Student: The target is a bacteriophage protein from Pseudomonadota: MAELVRSKTISLVKPIAHDASKTTYEVVELSEPTLLQVQQFYDEQTKSGSLSGMGLLIALVSGVPREAIKKMAFTDYKACEVYMMRFLAYSPTGDDGAK

The starting binder is an antibody Fv, numbered sequentially along each chain: VH: EVQLVESGGGLVQPGGSLRLSCAASGFPYKDLGSNWVRQAPGKGLEWVGEIRINTPSTTTHYAESVKGRFTISRDDSKNSLYLQMNSLKTEDTAVYYCARDFLELIDSELTYLPYGPWGQGTTVTVSS VL: DIVMTQTPLSLSVTPGQPASISCKSSQSLVNSDGDIILNWVLQKPGQSPQRLIYENSNRYSGVPDRFSGSGSGTDFTLKISRVEAEDVGVYYCMQTYKHPTFGQGTKLEIK

Structure prediction before any mutation:
Amino acid sequence: MAELVRSKTISLVKPIAHDASKTTYEVVELSEPTLLQVQQFYDEQTKSGSLSGMGLLIALVSGVPREAIKKMAFTDYKACEVYMMRFLAYSPTGDDGAK
Amino acid sequence: EVQLVESGGGLVQPGGSLRLSCAASGFPYKDLGSNWVRQAPGKGLEWVGEIRINTPSTTTHYAESVKGRFTISRDDSKNSLYLQMNSLKTEDTAVYYCARDFLELIDSELTYLPYGPWGQGTTVTVSS
Amino acid sequence: DIVMTQTPLSLSVTPGQPASISCKSSQSLVNSDGDIILNWVLQKPGQSPQRLIYENSNRYSGVPDRFSGSGSGTDFTLKISRVEAEDVGVYYCMQTYKHPTFGQGTKLEIK
Repeated sequence: MAELVRSKTISLVKPIAHDASKTTYEVVELSEPTLLQVQQFYDEQTKSGSLSGMGLLIALVSGVPREAIKKMAFTDYKACEVYMMRFLAYSPTGDDGAK
Repeated sequence: EVQLVESGGGLVQPGGSLRLSCAASGFPYKDLGSNWVRQAPGKGLEWVGEIRINTPSTTTHYAESVKGRFTISRDDSKNSLYLQMNSLKTEDTAVYYCARDFLELIDSELTYLPYGPWGQGTTVTVSS
Repeated sequence: DIVMTQTPLSLSVTPGQPASISCKSSQSLVNSDGDIILNWVLQKPGQSPQRLIYENSNRYSGVPDRFSGSGSGTDFTLKISRVEAEDVGVYYCMQTYKHPTFGQGTKLEIK
């Protein structure tokens, strides 16, 4: 069984820019979110919908501002989302000792 | 809370060299780079140069008045920024401040905050 | 370089009265996202600069709500609705759209 890798660098097919900081991103470095970041994700999802929530989570773990994340080609976004969903859907395999 | 402390100022003769340091503590979400800004006695603020943190590379840019004489560098292991000043002139006399750029979480947004925080400054006097 | 021009360069205000400082840029500070990349800083007497306003109208944390920024394109204004003694100092507008440049500063004094 493959282990869940706790960080991953996603190379963007289409680089994105954050104009205010004059920064161009060619990669997005993702990592396992903290509990606080996951709470922020769910709060934003409830307030503004699932795309907004996931966009915020990607921004928080990668340090890429949401203004730049909003410019991602959708296939680049989906690559990030798929990886992040592995953490959000993670369930420890557990035999609670019923055996 | 982020804190910046500049050091290394002093009295130096024209043509001399000095190295300023800026040590940081408690940086929040994401460090994006740093700037040196100076203020001549009784004058306003003047940008000296910047170092920008771009993955995978870092870049530096300088004001024309210091280009070729000043060099900005970083030591990530010490969370420190340096300004190497060579071929100093009397017009380089000023208080030198460092200021850092970072992203901070404000109302669920990673917001770019330019030029905050600022250090207390270190004085450079270039005089014969 | 983007030239930033402040007026007035000096301002003397009775406590409790409003104050207004103008800043003009030699070119538009609006980026491709529609954000206005204009900042305000305050330097109190004997102190280092401190941040007040980013992106034209947003106050930094801890900045009183009597400070407000507004403007568009190339013309910007910092307003203080009710000046207090602690507001004394030199106010600079600063653009970070390109390599940073500062206005000349506006000295605010209490009369």

How does it sit?

Tutor: Every structure and outcome here comes from computation, and none is measured. Heavy CDR3 lies against the target around L60 and R66, and also reaches target H18, A20 and S21. Heavy CDR1 meets target Q37 and L60, while heavy CDR2 follows the strand beginning at target K22. The light chain contacts target D19, A20, K22 and K71.

Student: Heavy L105 rests against target L60. Is the L105→Y candidate a stronger binder?

Tutor: Yes, it is predicted to be stronger, and it becomes the current lead. Tyrosine keeps target L60 and adds Q40 and L56, so the larger ring probably covers this helical surface better. Elsewhere, heavy E109 gains a salt bridge to target K70, while heavy Y29 loses its hydrogen bond to target Q37.

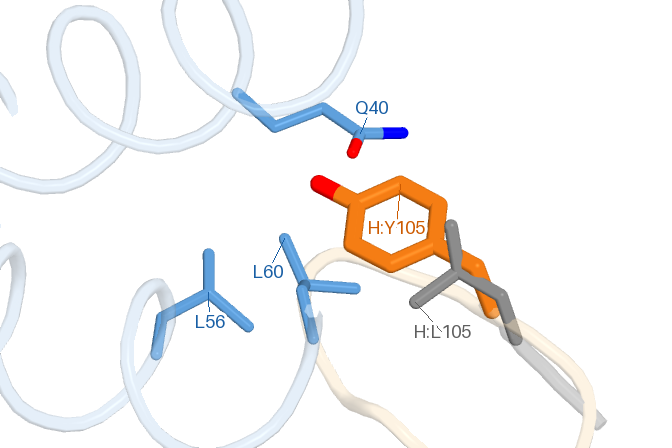
Heavy L105→Y, with the old side chain in gray, the new one in orange, and target Q40, L56 and L60 in blue. Dashes in these pictures mark polar contacts in a single prediction; a bond that most other predictions lack is treated as absent in the text.

Student: Heavy Y112 touches target H18, A20, S21 and P65. Tighter or looser binding after Y112→A?

Tutor: Far looser, by prediction. Alanine reaches only target P65. The ring seems to bridge separate stretches of the target, which a methyl group cannot do.

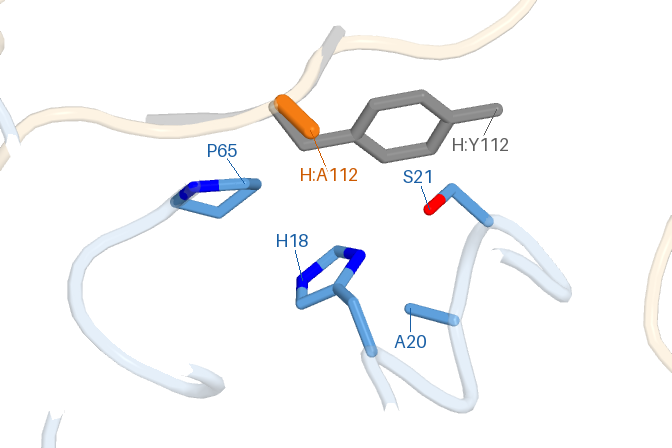
Heavy Y112→A beside target H18, A20, S21 and P65.

Student: Heavy L113 has no lasting contact with the target. In what direction, if any, would L113→Q move binding?

Tutor: Downward, in the model. Glutamine makes no regular contact either, but others disappear, including the salt bridge from heavy E109 to target K70. Leucine may support the loop's shape from within the antibody.

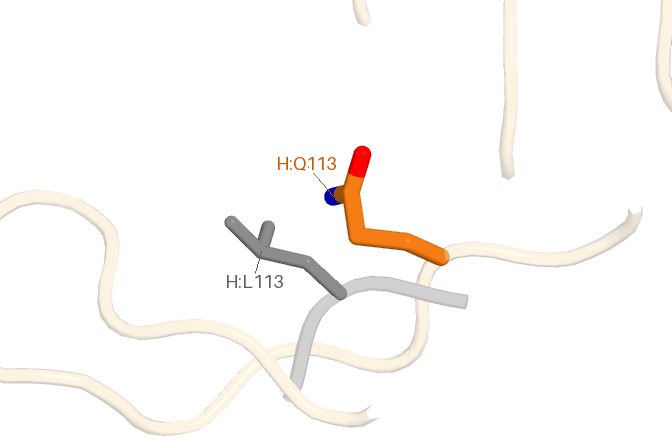
Heavy L113→Q, with no target residue near enough to draw.

Student: Light I37 sits against target A20. What is the verdict on I37→F: tighter, looser or the same?

Tutor: Looser is the prediction. Phenylalanine touches target D19 as well as A20, but heavy Y105 loses target L60 and heavy L110 loses target G63. The extra bulk may nudge heavy CDR3 out of place.

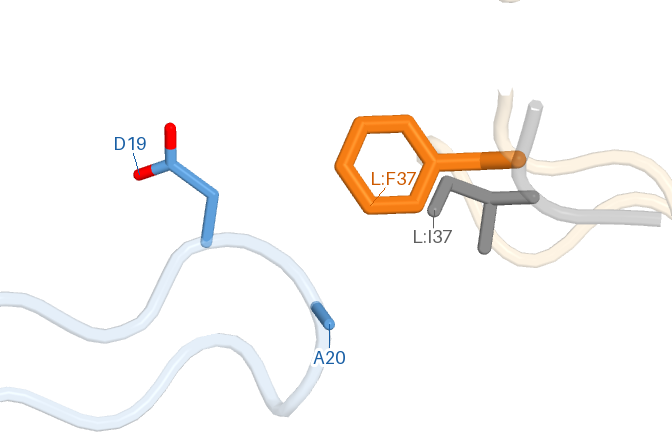
Light I37→F beside target D19 and A20.

Student: Heavy P56 leans on target E26. Does P56→K make a stronger binder?

Tutor: No, it is expected to bind about as well, so the current lead keeps proline. Lysine forms a salt bridge with target E26, while heavy N54 loses its hydrogen bond to the backbone of target T24. These may cancel, and exposed salt bridges often contribute little.

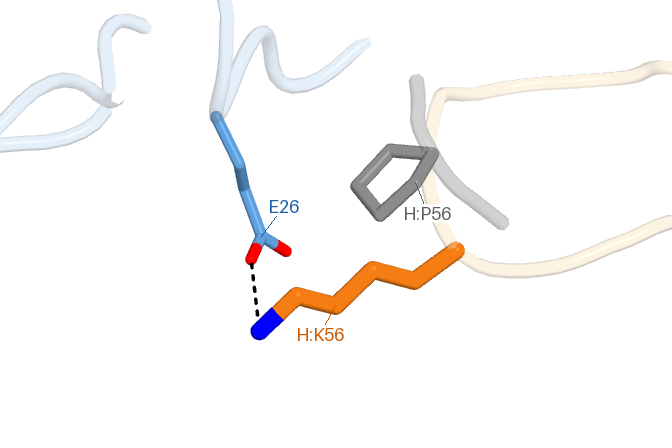
Heavy P56→K beside target E26.

Student: Light H99 only grazes target K22. Tighter or looser after H99→D?

Tutor: Tighter, as computed, and this mutation joins heavy Y105 in the current lead. Aspartate also just brushes target K22, though its negative charge plausibly suits the nearby lysine. Heavy T55 gains contacts with target Y25 and the V27 backbone, so the benefit may be partly indirect.

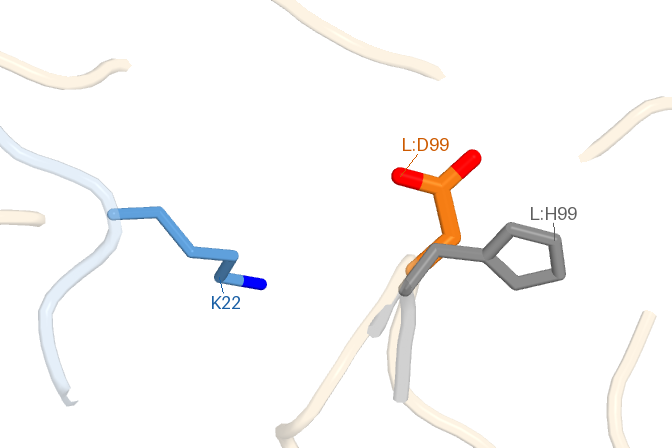
Light H99→D beside target K22.

Student: Heavy I106 makes no consistent target contact. Which way, if any, does I106→V move binding?

Tutor: Predicted binding goes down. Valine also stays clear of the target, yet heavy Y29 loses its hydrogen bond to the target L60 backbone and its contact with G63. Perhaps isoleucine's extra carbon helps brace the loops.

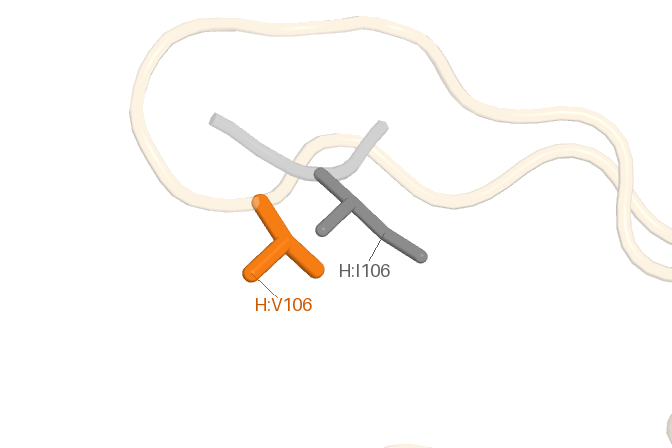
Heavy I106→V, with no target residue near enough to draw.

Student: Light I37 still touches target A20. What is the verdict on I37→F now that light D99 is present?

Tutor: Much looser, in the prediction. The ring again adds target D19, but light D35 now sits near that like charge, and heavy Y29 loses its bond to the target L60 backbone. Both backgrounds suggest that a ring here disturbs the wider fit.

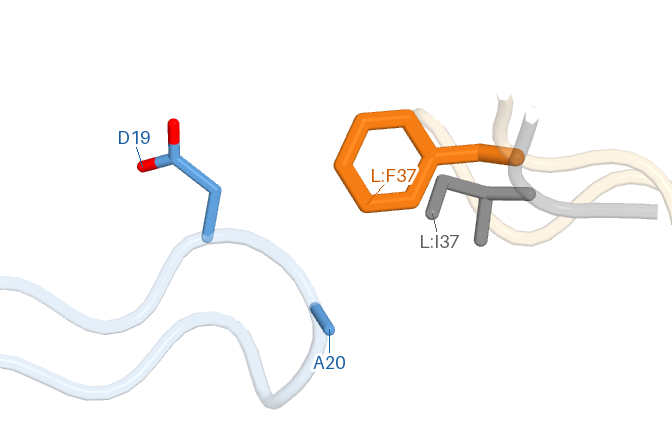
Light I37→F with target D19 and A20.

Student: Heavy E50 lies at the edge of contact with target K22. Is the E50→Y candidate a stronger binder?

Tutor: No, it is modelled as weaker. Tyrosine hardly engages target K22 either, and heavy T55 loses target Y25 and a backbone hydrogen bond with E26. Removing a negative charge near the lysine probably hurts, and the added bulk may too.

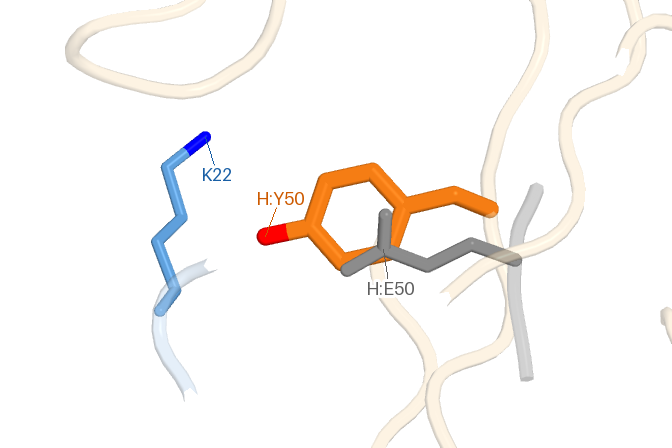
Heavy E50→Y beside target K22.

Student: Heavy Y29 nestles against target L60 and G63 and hydrogen-bonds to the L60 backbone. Tighter or looser after Y29→F?

Tutor: The computed binding is far looser. Phenylalanine loses the hydrogen bond and merely skims those residues. Since only the hydroxyl is removed, that group likely anchors the ring.

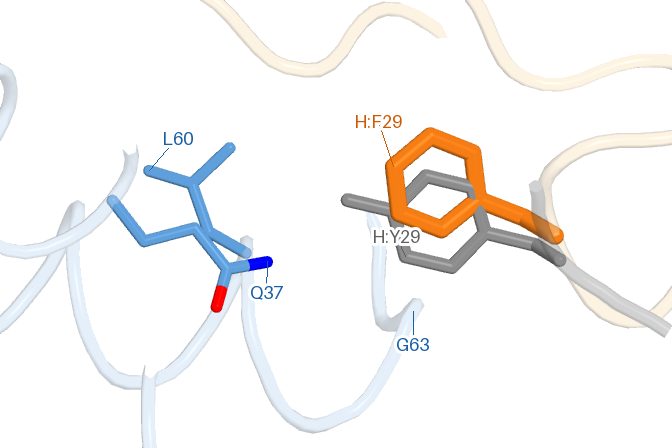
Heavy Y29→F beside target Q37, L60 and G63.

Student: Heavy S108 hydrogen-bonds through its backbone to target R66. In what direction would S108→Y move binding, if at all?

Tutor: Downward, by prediction. Tyrosine meets target Q40, but the bond to R66 is gone, and heavy Y29 lets go of target L60. Making room for the ring appears to shift the binder.

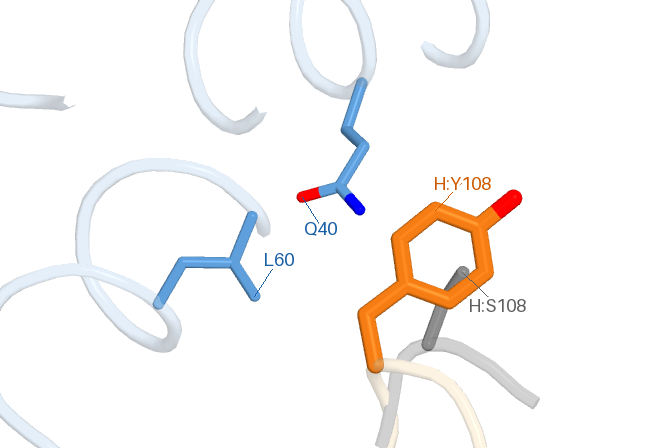
Heavy S108→Y near target Q40 and L60, with the old binder laid onto the new pose.

Student: Light K98 uses its backbone to hydrogen-bond to target K22. Give a verdict on K98→Y: tighter, looser or the same?

Tutor: Looser, in the model. The backbone bond survives, so the local contacts don't explain the drop. Farther away, heavy Y29 loses touch with target G63.

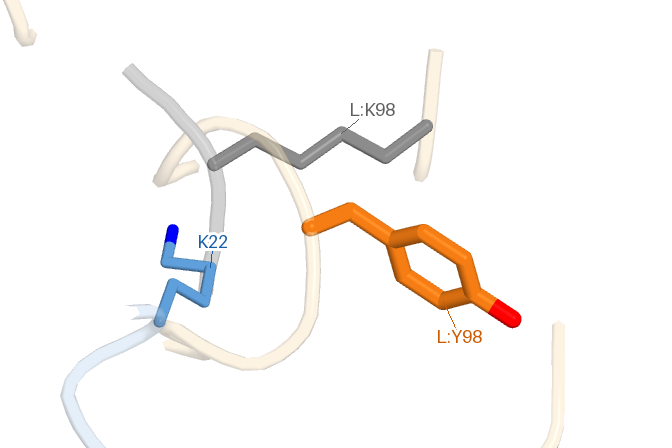
Light K98→Y beside target K22.

Student: Back at heavy S108, with its backbone bond to target R66, is the S108→W candidate a stronger binder?

Tutor: No, it is predicted to be much weaker. Tryptophan reaches target L36 and Q40, but the R66 bond disappears, as does heavy Y29's hold on target L60. This echoes tyrosine, and the bigger ring fares worse, suggesting that the position needs a small residue.

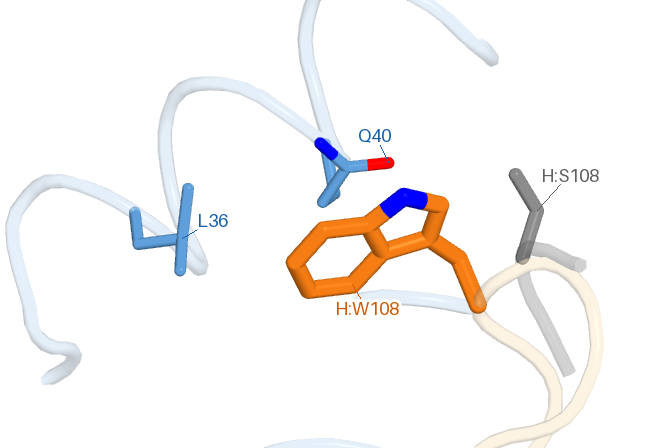
Heavy S108→W near target L36 and Q40, with the old binder laid onto the new pose.

Student: Heavy Y29 still holds target L60 and G63 in the current lead. Tighter or looser after Y29→H?

Tutor: Looser is expected. Histidine keeps no stable contact with the target. Although it can donate a hydrogen bond, it is probably too short to stand in for tyrosine.

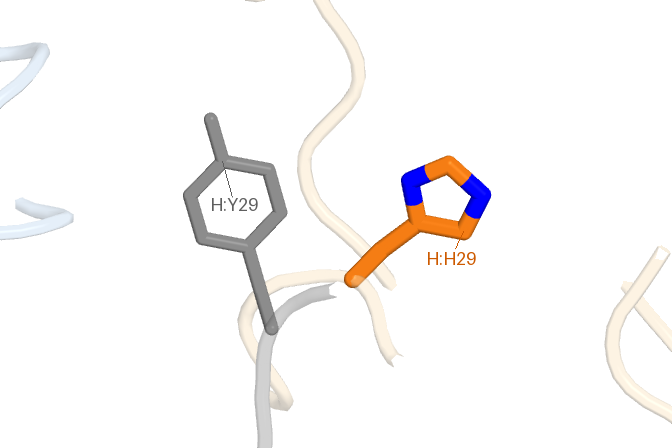
Heavy Y29→H, with the old binder laid onto the new pose and no target residue near enough to draw.

Student: Heavy L103 presses against target G63 and P65. Which way, if any, does L103→V move binding?

Tutor: Upward, as modelled, and this candidate becomes the current lead. Valine makes only glancing contact with those residues, so added contact doesn't explain the gain. A shorter, branched side chain may let the loop settle more comfortably.

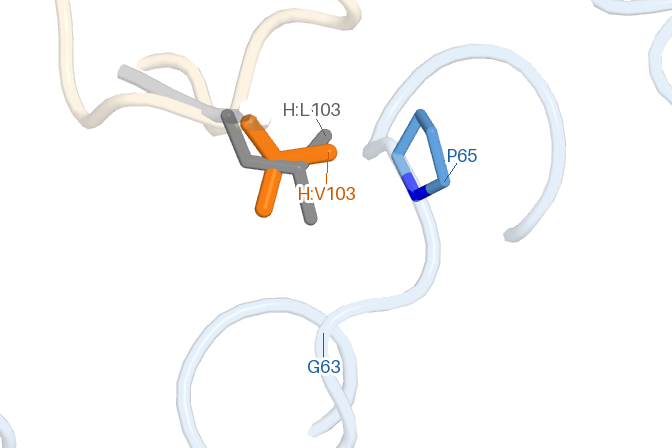
Heavy L103→V beside target G63 and P65.

Student: Which design comes out best overall?

Tutor: The one carrying heavy L105→Y, light H99→D and heavy L103→V: VH: EVQLVESGGGLVQPGGSLRLSCAASGFPYKDLGSNWVRQAPGKGLEWVGEIRINTPSTTTHYAESVKGRFTISRDDSKNSLYLQMNSLKTEDTAVYYCARDFVEYIDSELTYLPYGPWGQGTTVTVSS VL: DIVMTQTPLSLSVTPGQPASISCKSSQSLVNSDGDIILNWVLQKPGQSPQRLIYENSNRYSGVPDRFSGSGSGTDFTLKISRVEAEDVGVYYCMQTYKDPTFGQGTKLEIK

Its predicted binding is far better than the starting design's, though confidence in the modelled interface is only moderate.

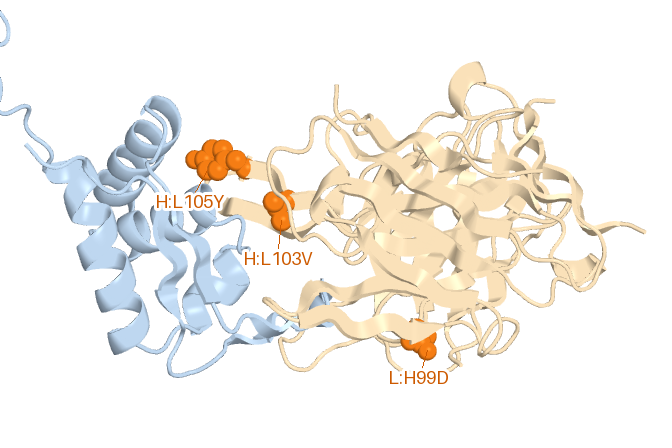
The whole final complex, with the target pale blue, the binder pale orange and the side chains that differ from the start as orange spheres.

Student: So what does this target want from a binder?

Tutor: The predictions favor tyrosines at the heart of the interface: heavy Y29 bonding to the target L60 backbone, heavy Y105 covering target Q40, L56 and L60, and heavy Y112 spanning target H18, A20, S21 and P65. Target R66 is held by the backbones of heavy S108 and L110 and a salt bridge from heavy E109, although positions 109 and 110 go untested.

Near target K22, the predictions favor acidic side chains at light 99 and at heavy 50, which forms a salt bridge with it in the best design. They also prefer valine at heavy 103, a small serine at heavy 108 and isoleucine at light 37.

They argue against bulky rings at heavy 108 or light 37, tyrosine at heavy 50 or light 98, and trimming heavy Y29 or Y112. They also favor keeping the hydrophobic heavy I106 and L113, even without direct target contact. Above all, they warn against gaining a new contact at the expense of the backbone hydrogen bonds to target L60 and R66.